A tyrosine on a helix of the penicillinase repressor from Planctomycetia lies amid the site this 64-residue minibinder covers, along with a methionine and two arginines. All structures are predicted, and the binding outcomes are computed from them, not measured.

Target sequence: MPHRPESMMLTGPEAEIMNVLWNVGEATVAEVVERLPRELAYTTVMTTIRILEEKGFVANKGKRGRAFVYAAAVEKSAVTGSMTSEVANRLFGGSVKSLVLNMISDPKVNHEDLAEIKQLIEQLEARK

Starting binder: SEEEAEYNRSNLGDFLDLYLYKVRNRGGLSPADIADAERLLAMFDGLEPKDLAAELREVVAAAQ

Modelled complex:
Amino acid sequence: MPHRPESMMLTGPEAEIMNVLWNVGEATVAEVVERLPRELAYTTVMTTIRILEEKGFVANKGKRGRAFVYAAAVEKSAVTGSMTSEVANRLFGGSVKSLVLNMISDPKVNHEDLAEIKQLIEQLEARK
Amino acid sequence: SEEEAEYNRSNLGDFLDLYLYKVRNRGGLSPADIADAERLLAMFDGLEPKDLAAELREVVAAAQ
Repeated sequence: MPHRPESMMLTGPEAEIMNVLWNVGEATVAEVVERLPRELAYTTVMTTIRILEEKGFVANKGKRGRAFVYAAAVEKSAVTGSMTSEVANRLFGGSVKSLVLNMISDPKVNHEDLAEIKQLIEQLEARK
Repeated sequence: SEEEAEYNRSNLGDFLDLYLYKVRNRGGLSPADIADAERLLAMFDGLEPKDLAAELREVVAAAQ
């Protein structure tokens, strides 16, 4: 049984559903349907959440009343980072500069990381 | 399986509660709502829980 999905790439509907779960913490399928920024059929959301659960993106947290409650099982930042890379390729012409600038702006990049990146840049410039 | 039956019960119950809310507060169901309910009923045709599925069928019929 996988603990974590190997790929952090989500389809459009999957990402929209995950965003709702990250924002509200936990929700039933009906609550997700009502919170989505566009109309998706209940059955679409239902089956997509089941797929996300099977892939390890979503966890079943038990019941509220007669409905299962679901929550995100992965961090938003990890998924957003992967999808940002795809956007860089599609929208920034694959620019390495744009990709690097986008990635070093990620909240996961701390002061030590930035210092190391700066030092590497200086080393690479000296070698060129 | 017992897991599948519990999944079905959760989704039918959740959907039914949403539909009753819509009927009470929005004056009824849209054609898209009806189509979604019929897709859900078709997915559970011949499966448990039959009582909740029967209740959903009644709600859909009354809305038409």

That tyrosine, target Y42, meets N11, D14 and F15 from the binder's first helix and D36 and L40 from its second. Both helices also touch target M46, while binder E4, E6 and D17 form salt bridges with target R50, K63 and R66, respectively.

The first candidate combines N11F and F15N in helix 1 with L52R in helix 3, and appears highly detrimental to predicted binding. Originally, binder N11 makes a backbone hydrogen bond to target Y42 and touches M46, F15 rests against Y42, and L52 grazes target R66. The mutant cannot be placed reliably, so the cause is unresolved.

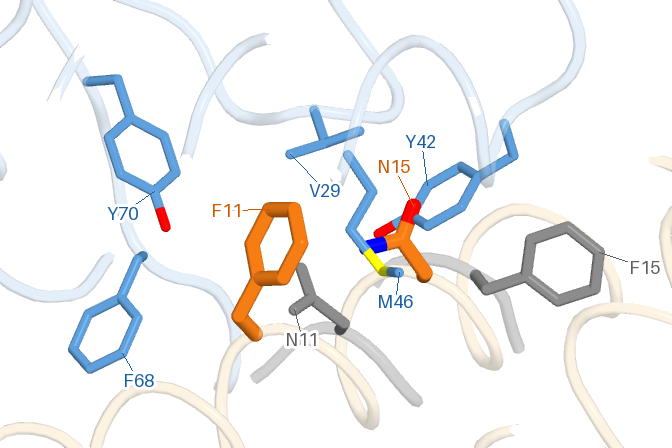
N11F and F15N overlaid on the earlier pose near target Y42 and M46, with old side chains gray, new ones orange and target residues blue. Dashes in these pictures mark polar contacts in a single prediction; some don't hold up in repeat predictions, and the text doesn't count them.

The binder with Y7L and L16F, both in helix 1, is a weaker predicted hit than the starting design. Binder Y7 had lain against target R50, and L16 had brushed R66. The new binding position is too uncertain to interpret, and the starting design stays.

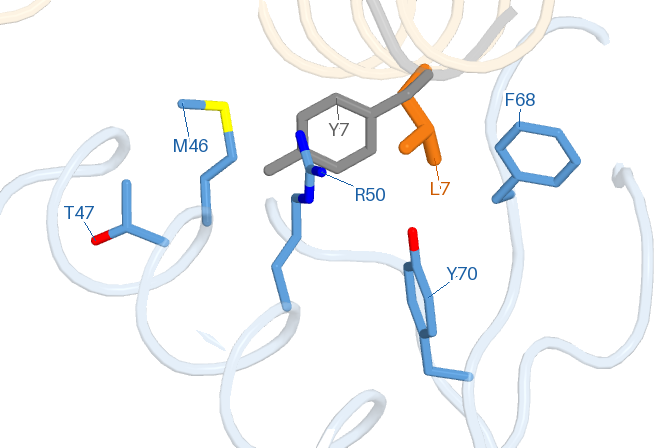
Y7L beside target M46, R50 and F68.

G13A gives a better predicted binder and is carried forward. This helix 1 glycine scarcely reaches target R66, whereas alanine packs against it. The added methyl group plausibly fills a small gap, and alanine also favors helix formation.

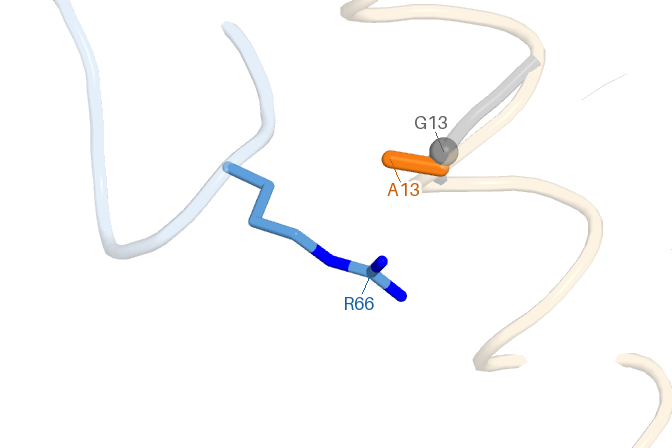
G13A beside target R66.

Predicted binding after E4N, D14R and L18D in helix 1 is far weaker. Binder D14 had hydrogen-bonded to target T28, Y42 and the A30 backbone, E4 had paired with target R50, and L18 had covered target A30 and E34. No dependable pose emerges, but arginine probably cannot replace aspartate as a hydrogen-bond acceptor, and D18 may repel E34.

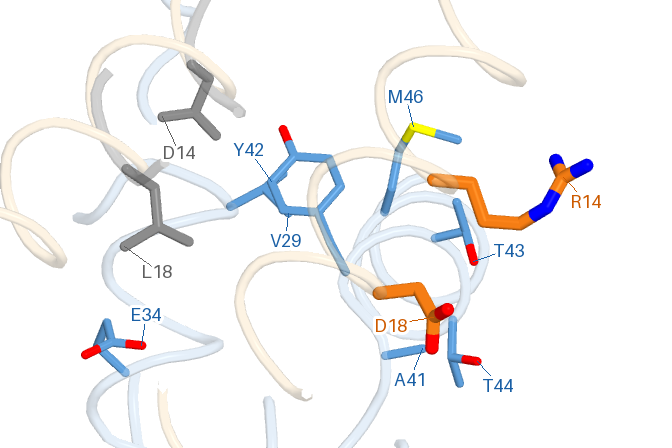
D14R and L18D overlaid on the earlier pose near target V29, E34 and Y42.

E4W with A32R appears detrimental to modelled binding. Tryptophan trades the salt bridge to target R50 for a glancing contact. In helix 2, where A32 had no lasting partner, R32 gains a salt bridge to target E39 and a hydrogen bond to its backbone. The loss may outweigh the gain, though neither mutation is tested alone.

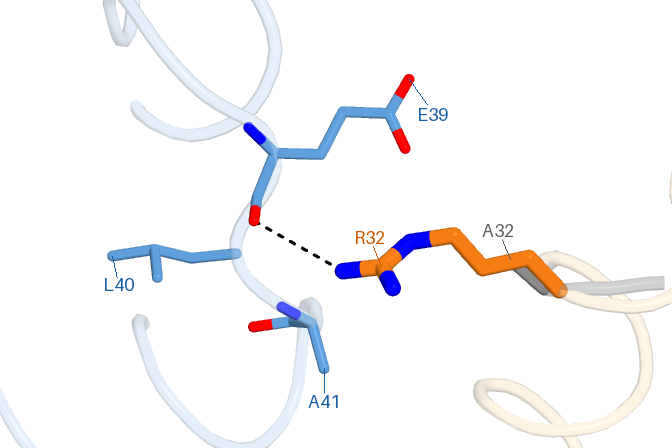
A32R beside target E39, L40 and A41.

The candidate with N11H, R26K and A32F is a stronger predicted hit than the best design so far, and all three are kept. Binder H11 preserves the contacts with target Y42 and M46, adds packing against V29 and Y42, and hydrogen-bonds to Y70. Binder F32 lies across target loop residues E39, L40 and A41, and Y7 now reaches target M46. In a binder loop, R26K gives up a salt bridge to target E34. The two new rings probably compensate by covering more surface, but their contributions cannot be separated.

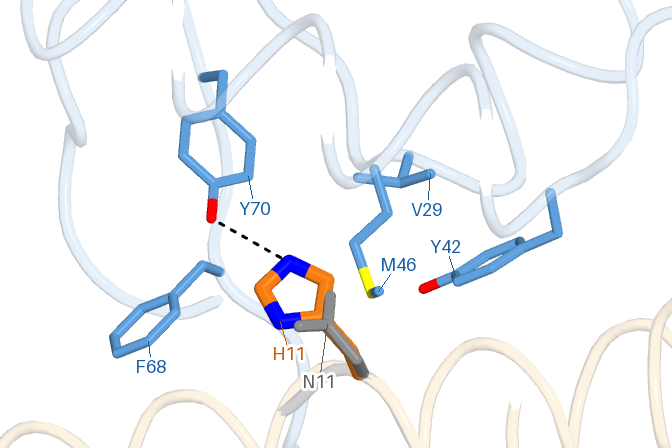
N11H among target V29, Y42, M46 and Y70.

Y7F yields a worse predicted binder. Without its hydroxyl, the ring still contacts target M46 and R50, but binder E4 loses its salt bridge to R50, which may account for the decline.

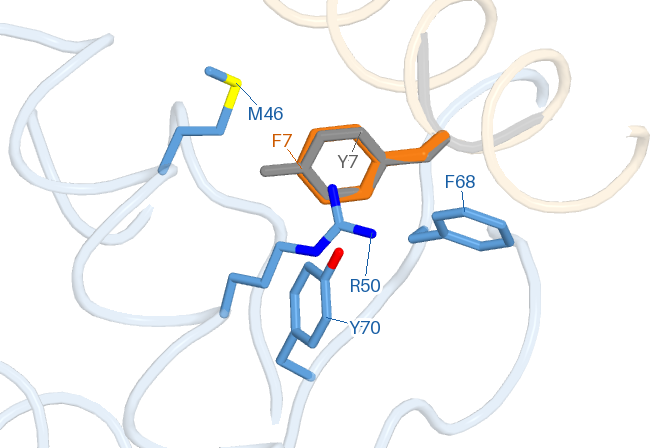
Y7F beside target M46 and R50.

Computed binding after Y7F together with L20K is stronger, and this pair is carried forward. Binder F7 retains the packing against target M46 and R50. Binder D36 gains packing and R39 a hydrogen bond with target T43, while binder F44 leaves M46. Since Y7F alone is unfavorable, L20K makes the difference in this setting. Neither leucine nor lysine at this helix 1 position consistently touches the target, so the effect is presumably indirect.

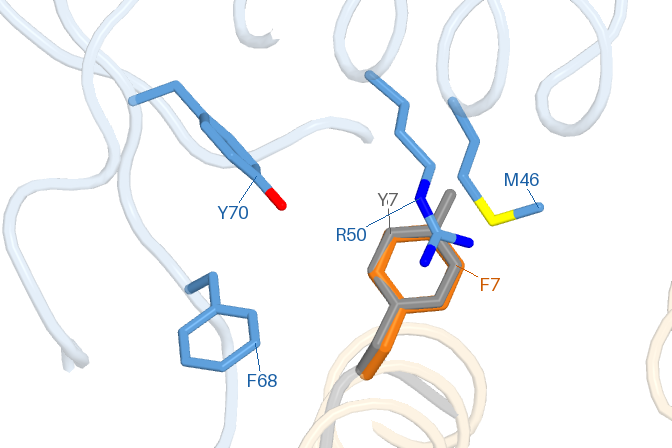
Y7F with target M46, R50, F68 and Y70.

F7L with F15Y appears strongly detrimental to predicted binding. Binder L7 contacts target F68 instead of M46 and R50, while Y15 stays against target Y42. Binder H11 gains a hydrogen bond to Y42 but loses its packing there and on V29, as well as its bond to Y70. Either mutation could be unsettling the histidine.

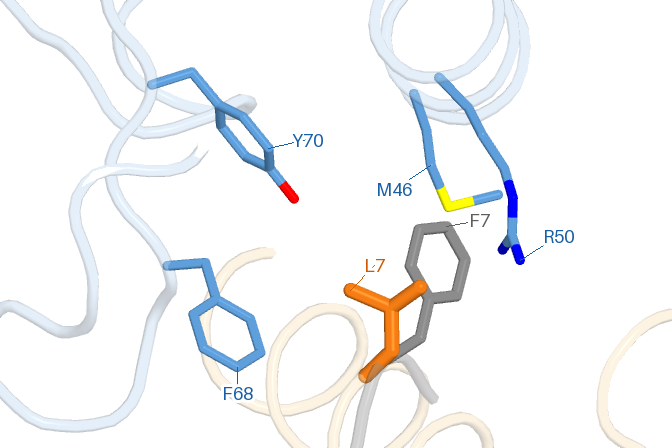
F7L near target M46, R50 and F68.

The binder with A13Y and L18K is a far weaker predicted hit than the best design so far. Y13 still meets target R66, and K18 keeps target A30 but loses E34, forming no salt bridge despite the opposite charges. Binder D36 and R39 also lose hydrogen bonds to target T43, suggesting that added bulk or charge on helix 1 shifts helix 2.

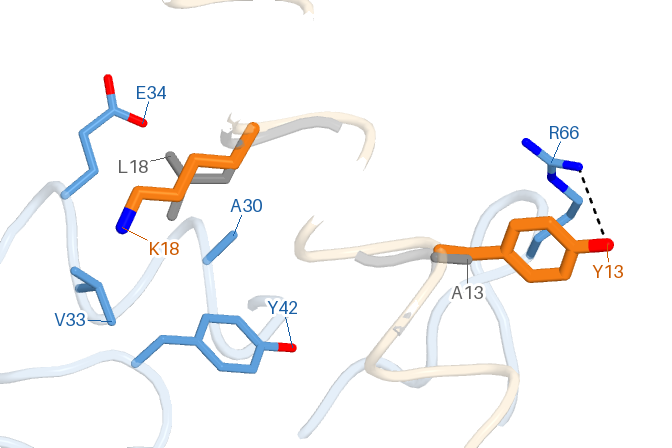
A13Y and L18K near target A30, E34 and R66.

S10A brings essentially no change in predicted binding and is not adopted. This helix 1 position loses its hydrogen bond to the backbone of target F68 but still packs against that residue, and binder H11 exchanges contact with target V29 for F68. The serine hydroxyl seems dispensable.

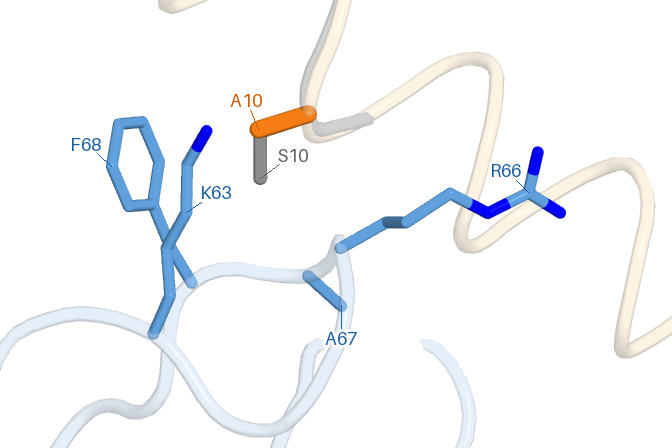
S10A beside target A67 and F68.

Modelled binding after P49A is weaker. Neither residue at this binder loop position holds a target contact, yet binder D36 loses packing and R39 a hydrogen bond at target T43. Proline's rigidity may help position the helices, although the contacts do not establish this.

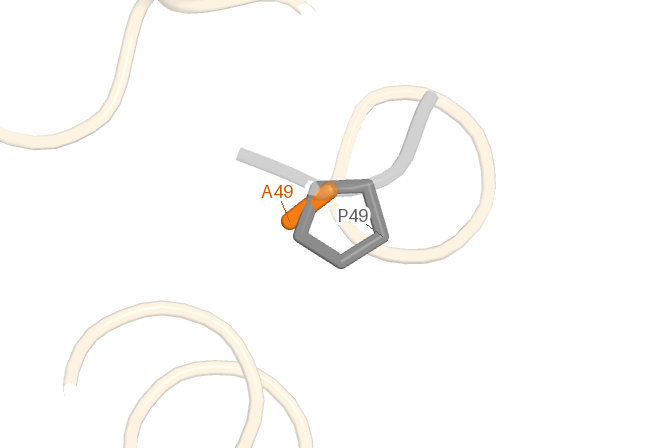
P49A, with no target residue near enough to draw.

L52K appears highly detrimental to computed binding. A leucine that merely skims target R66 becomes a positive charge close to it, and binder D36 loses packing against target T43. Repulsion is a likely cause, consistent with the earlier candidate containing L52R, though removing leucine could also loosen the binder's fold.

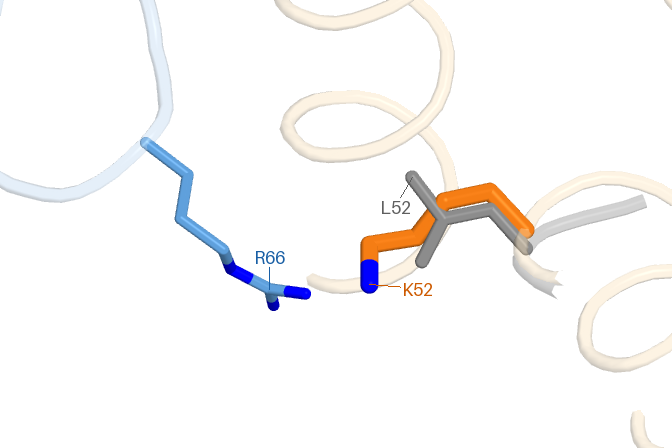
L52K beside target R66.

The candidate with F15L is predicted to be a hit comparable to the best design so far, which stays in place. Leucine rests on target Y42 as phenylalanine does, suggesting that this contact needs no aromatic ring. Elsewhere, binder K22 gains a salt bridge to target E34, and D36 loses packing against T43.

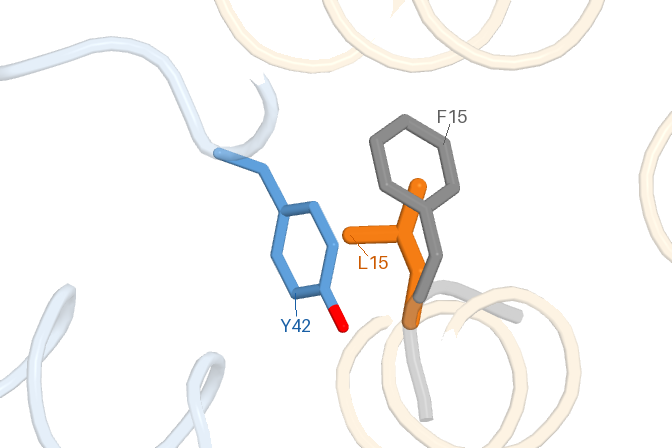
F15L beside target Y42.

L40V makes a worse predicted binder. In helix 2, the binder's leucine spans target T43 and M46, whereas valine touches Y42 instead. Binder F32 loses target A41, and D36 loses its hydrogen bond to the T43 backbone. The shorter, beta-branched side chain probably seats this helix less well.

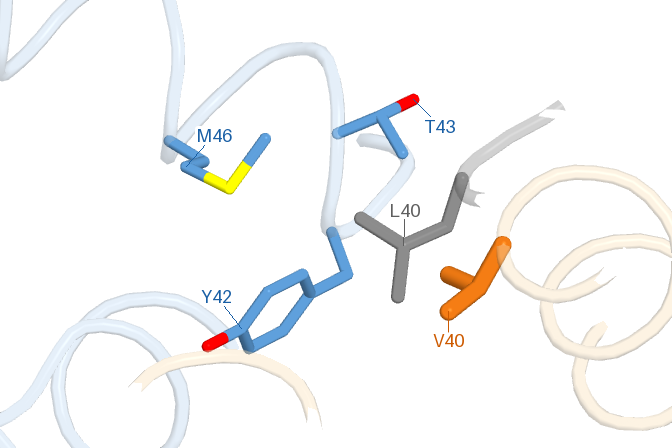
Binder L40V near target Y42, T43 and M46.

Predicted binding after H11M and F15M is about the same, and neither is kept. Binder M11 retains packing against target V29, Y42 and M46 and the backbone hydrogen bond to Y42, but lacks the bond to Y70. Binder M15 still covers Y42. Filling these spaces may matter more than the histidine's side-chain hydrogen bond.

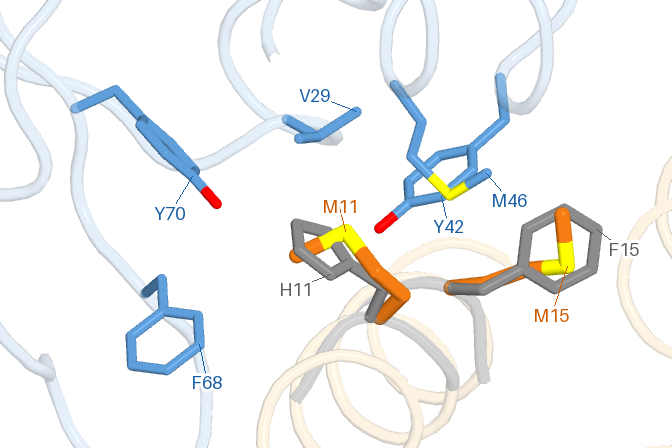
H11M and F15M among target V29, Y42, M46 and Y70.

The best design overall carries Y7F, N11H, G13A, L20K, R26K and A32F. Its interface is modelled with confidence, and its predicted binding is far better than that of the starting design.

Final binder: SEEEAEFNRSHLADFLDLYKYKVRNKGGLSPFDIADAERLLAMFDGLEPKDLAAELREVVAAAQ

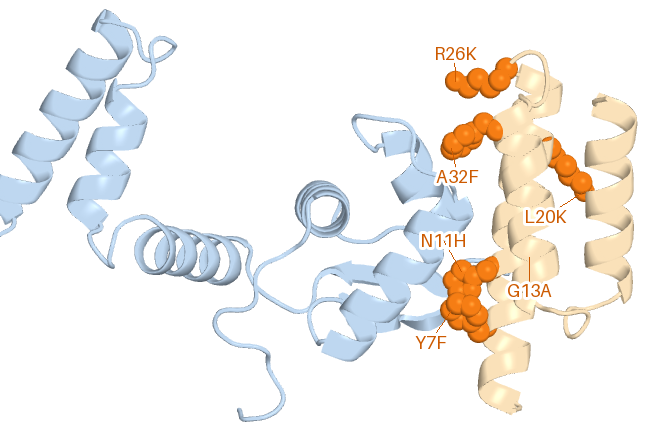
The final complex, with the target pale blue, the binder pale orange and side chains that differ from the start as orange spheres.

Against this target, the predictions favor two helices enclosing Y42 and M46. On binder helix 1, position 11 suits histidine or methionine reaching target V29, Y42 and M46, and position 15 accepts phenylalanine, leucine or methionine against Y42. Alanine is preferred to glycine at 13, beside target R66. The favored designs also keep an aromatic ring at 7, the hydrogen-bonding D14, the nonpolar L18, and acids at 4, 6 and 17 facing the target's basic residues, although the need for each is not isolated.

On binder helix 2, the predictions favor F32 over the target loop, D36 and R39 hydrogen-bonding to target T43, and leucine at 40. Away from the interface, they support keeping P49 and pairing F7 with K20. They argue against a positive charge at binder position 52 near target R66 and against valine at 40. Less certainly, because these mutations come in combinations, they also disfavor leucine at 7, a bulky residue at 13, arginine at 14 and either charge at 18.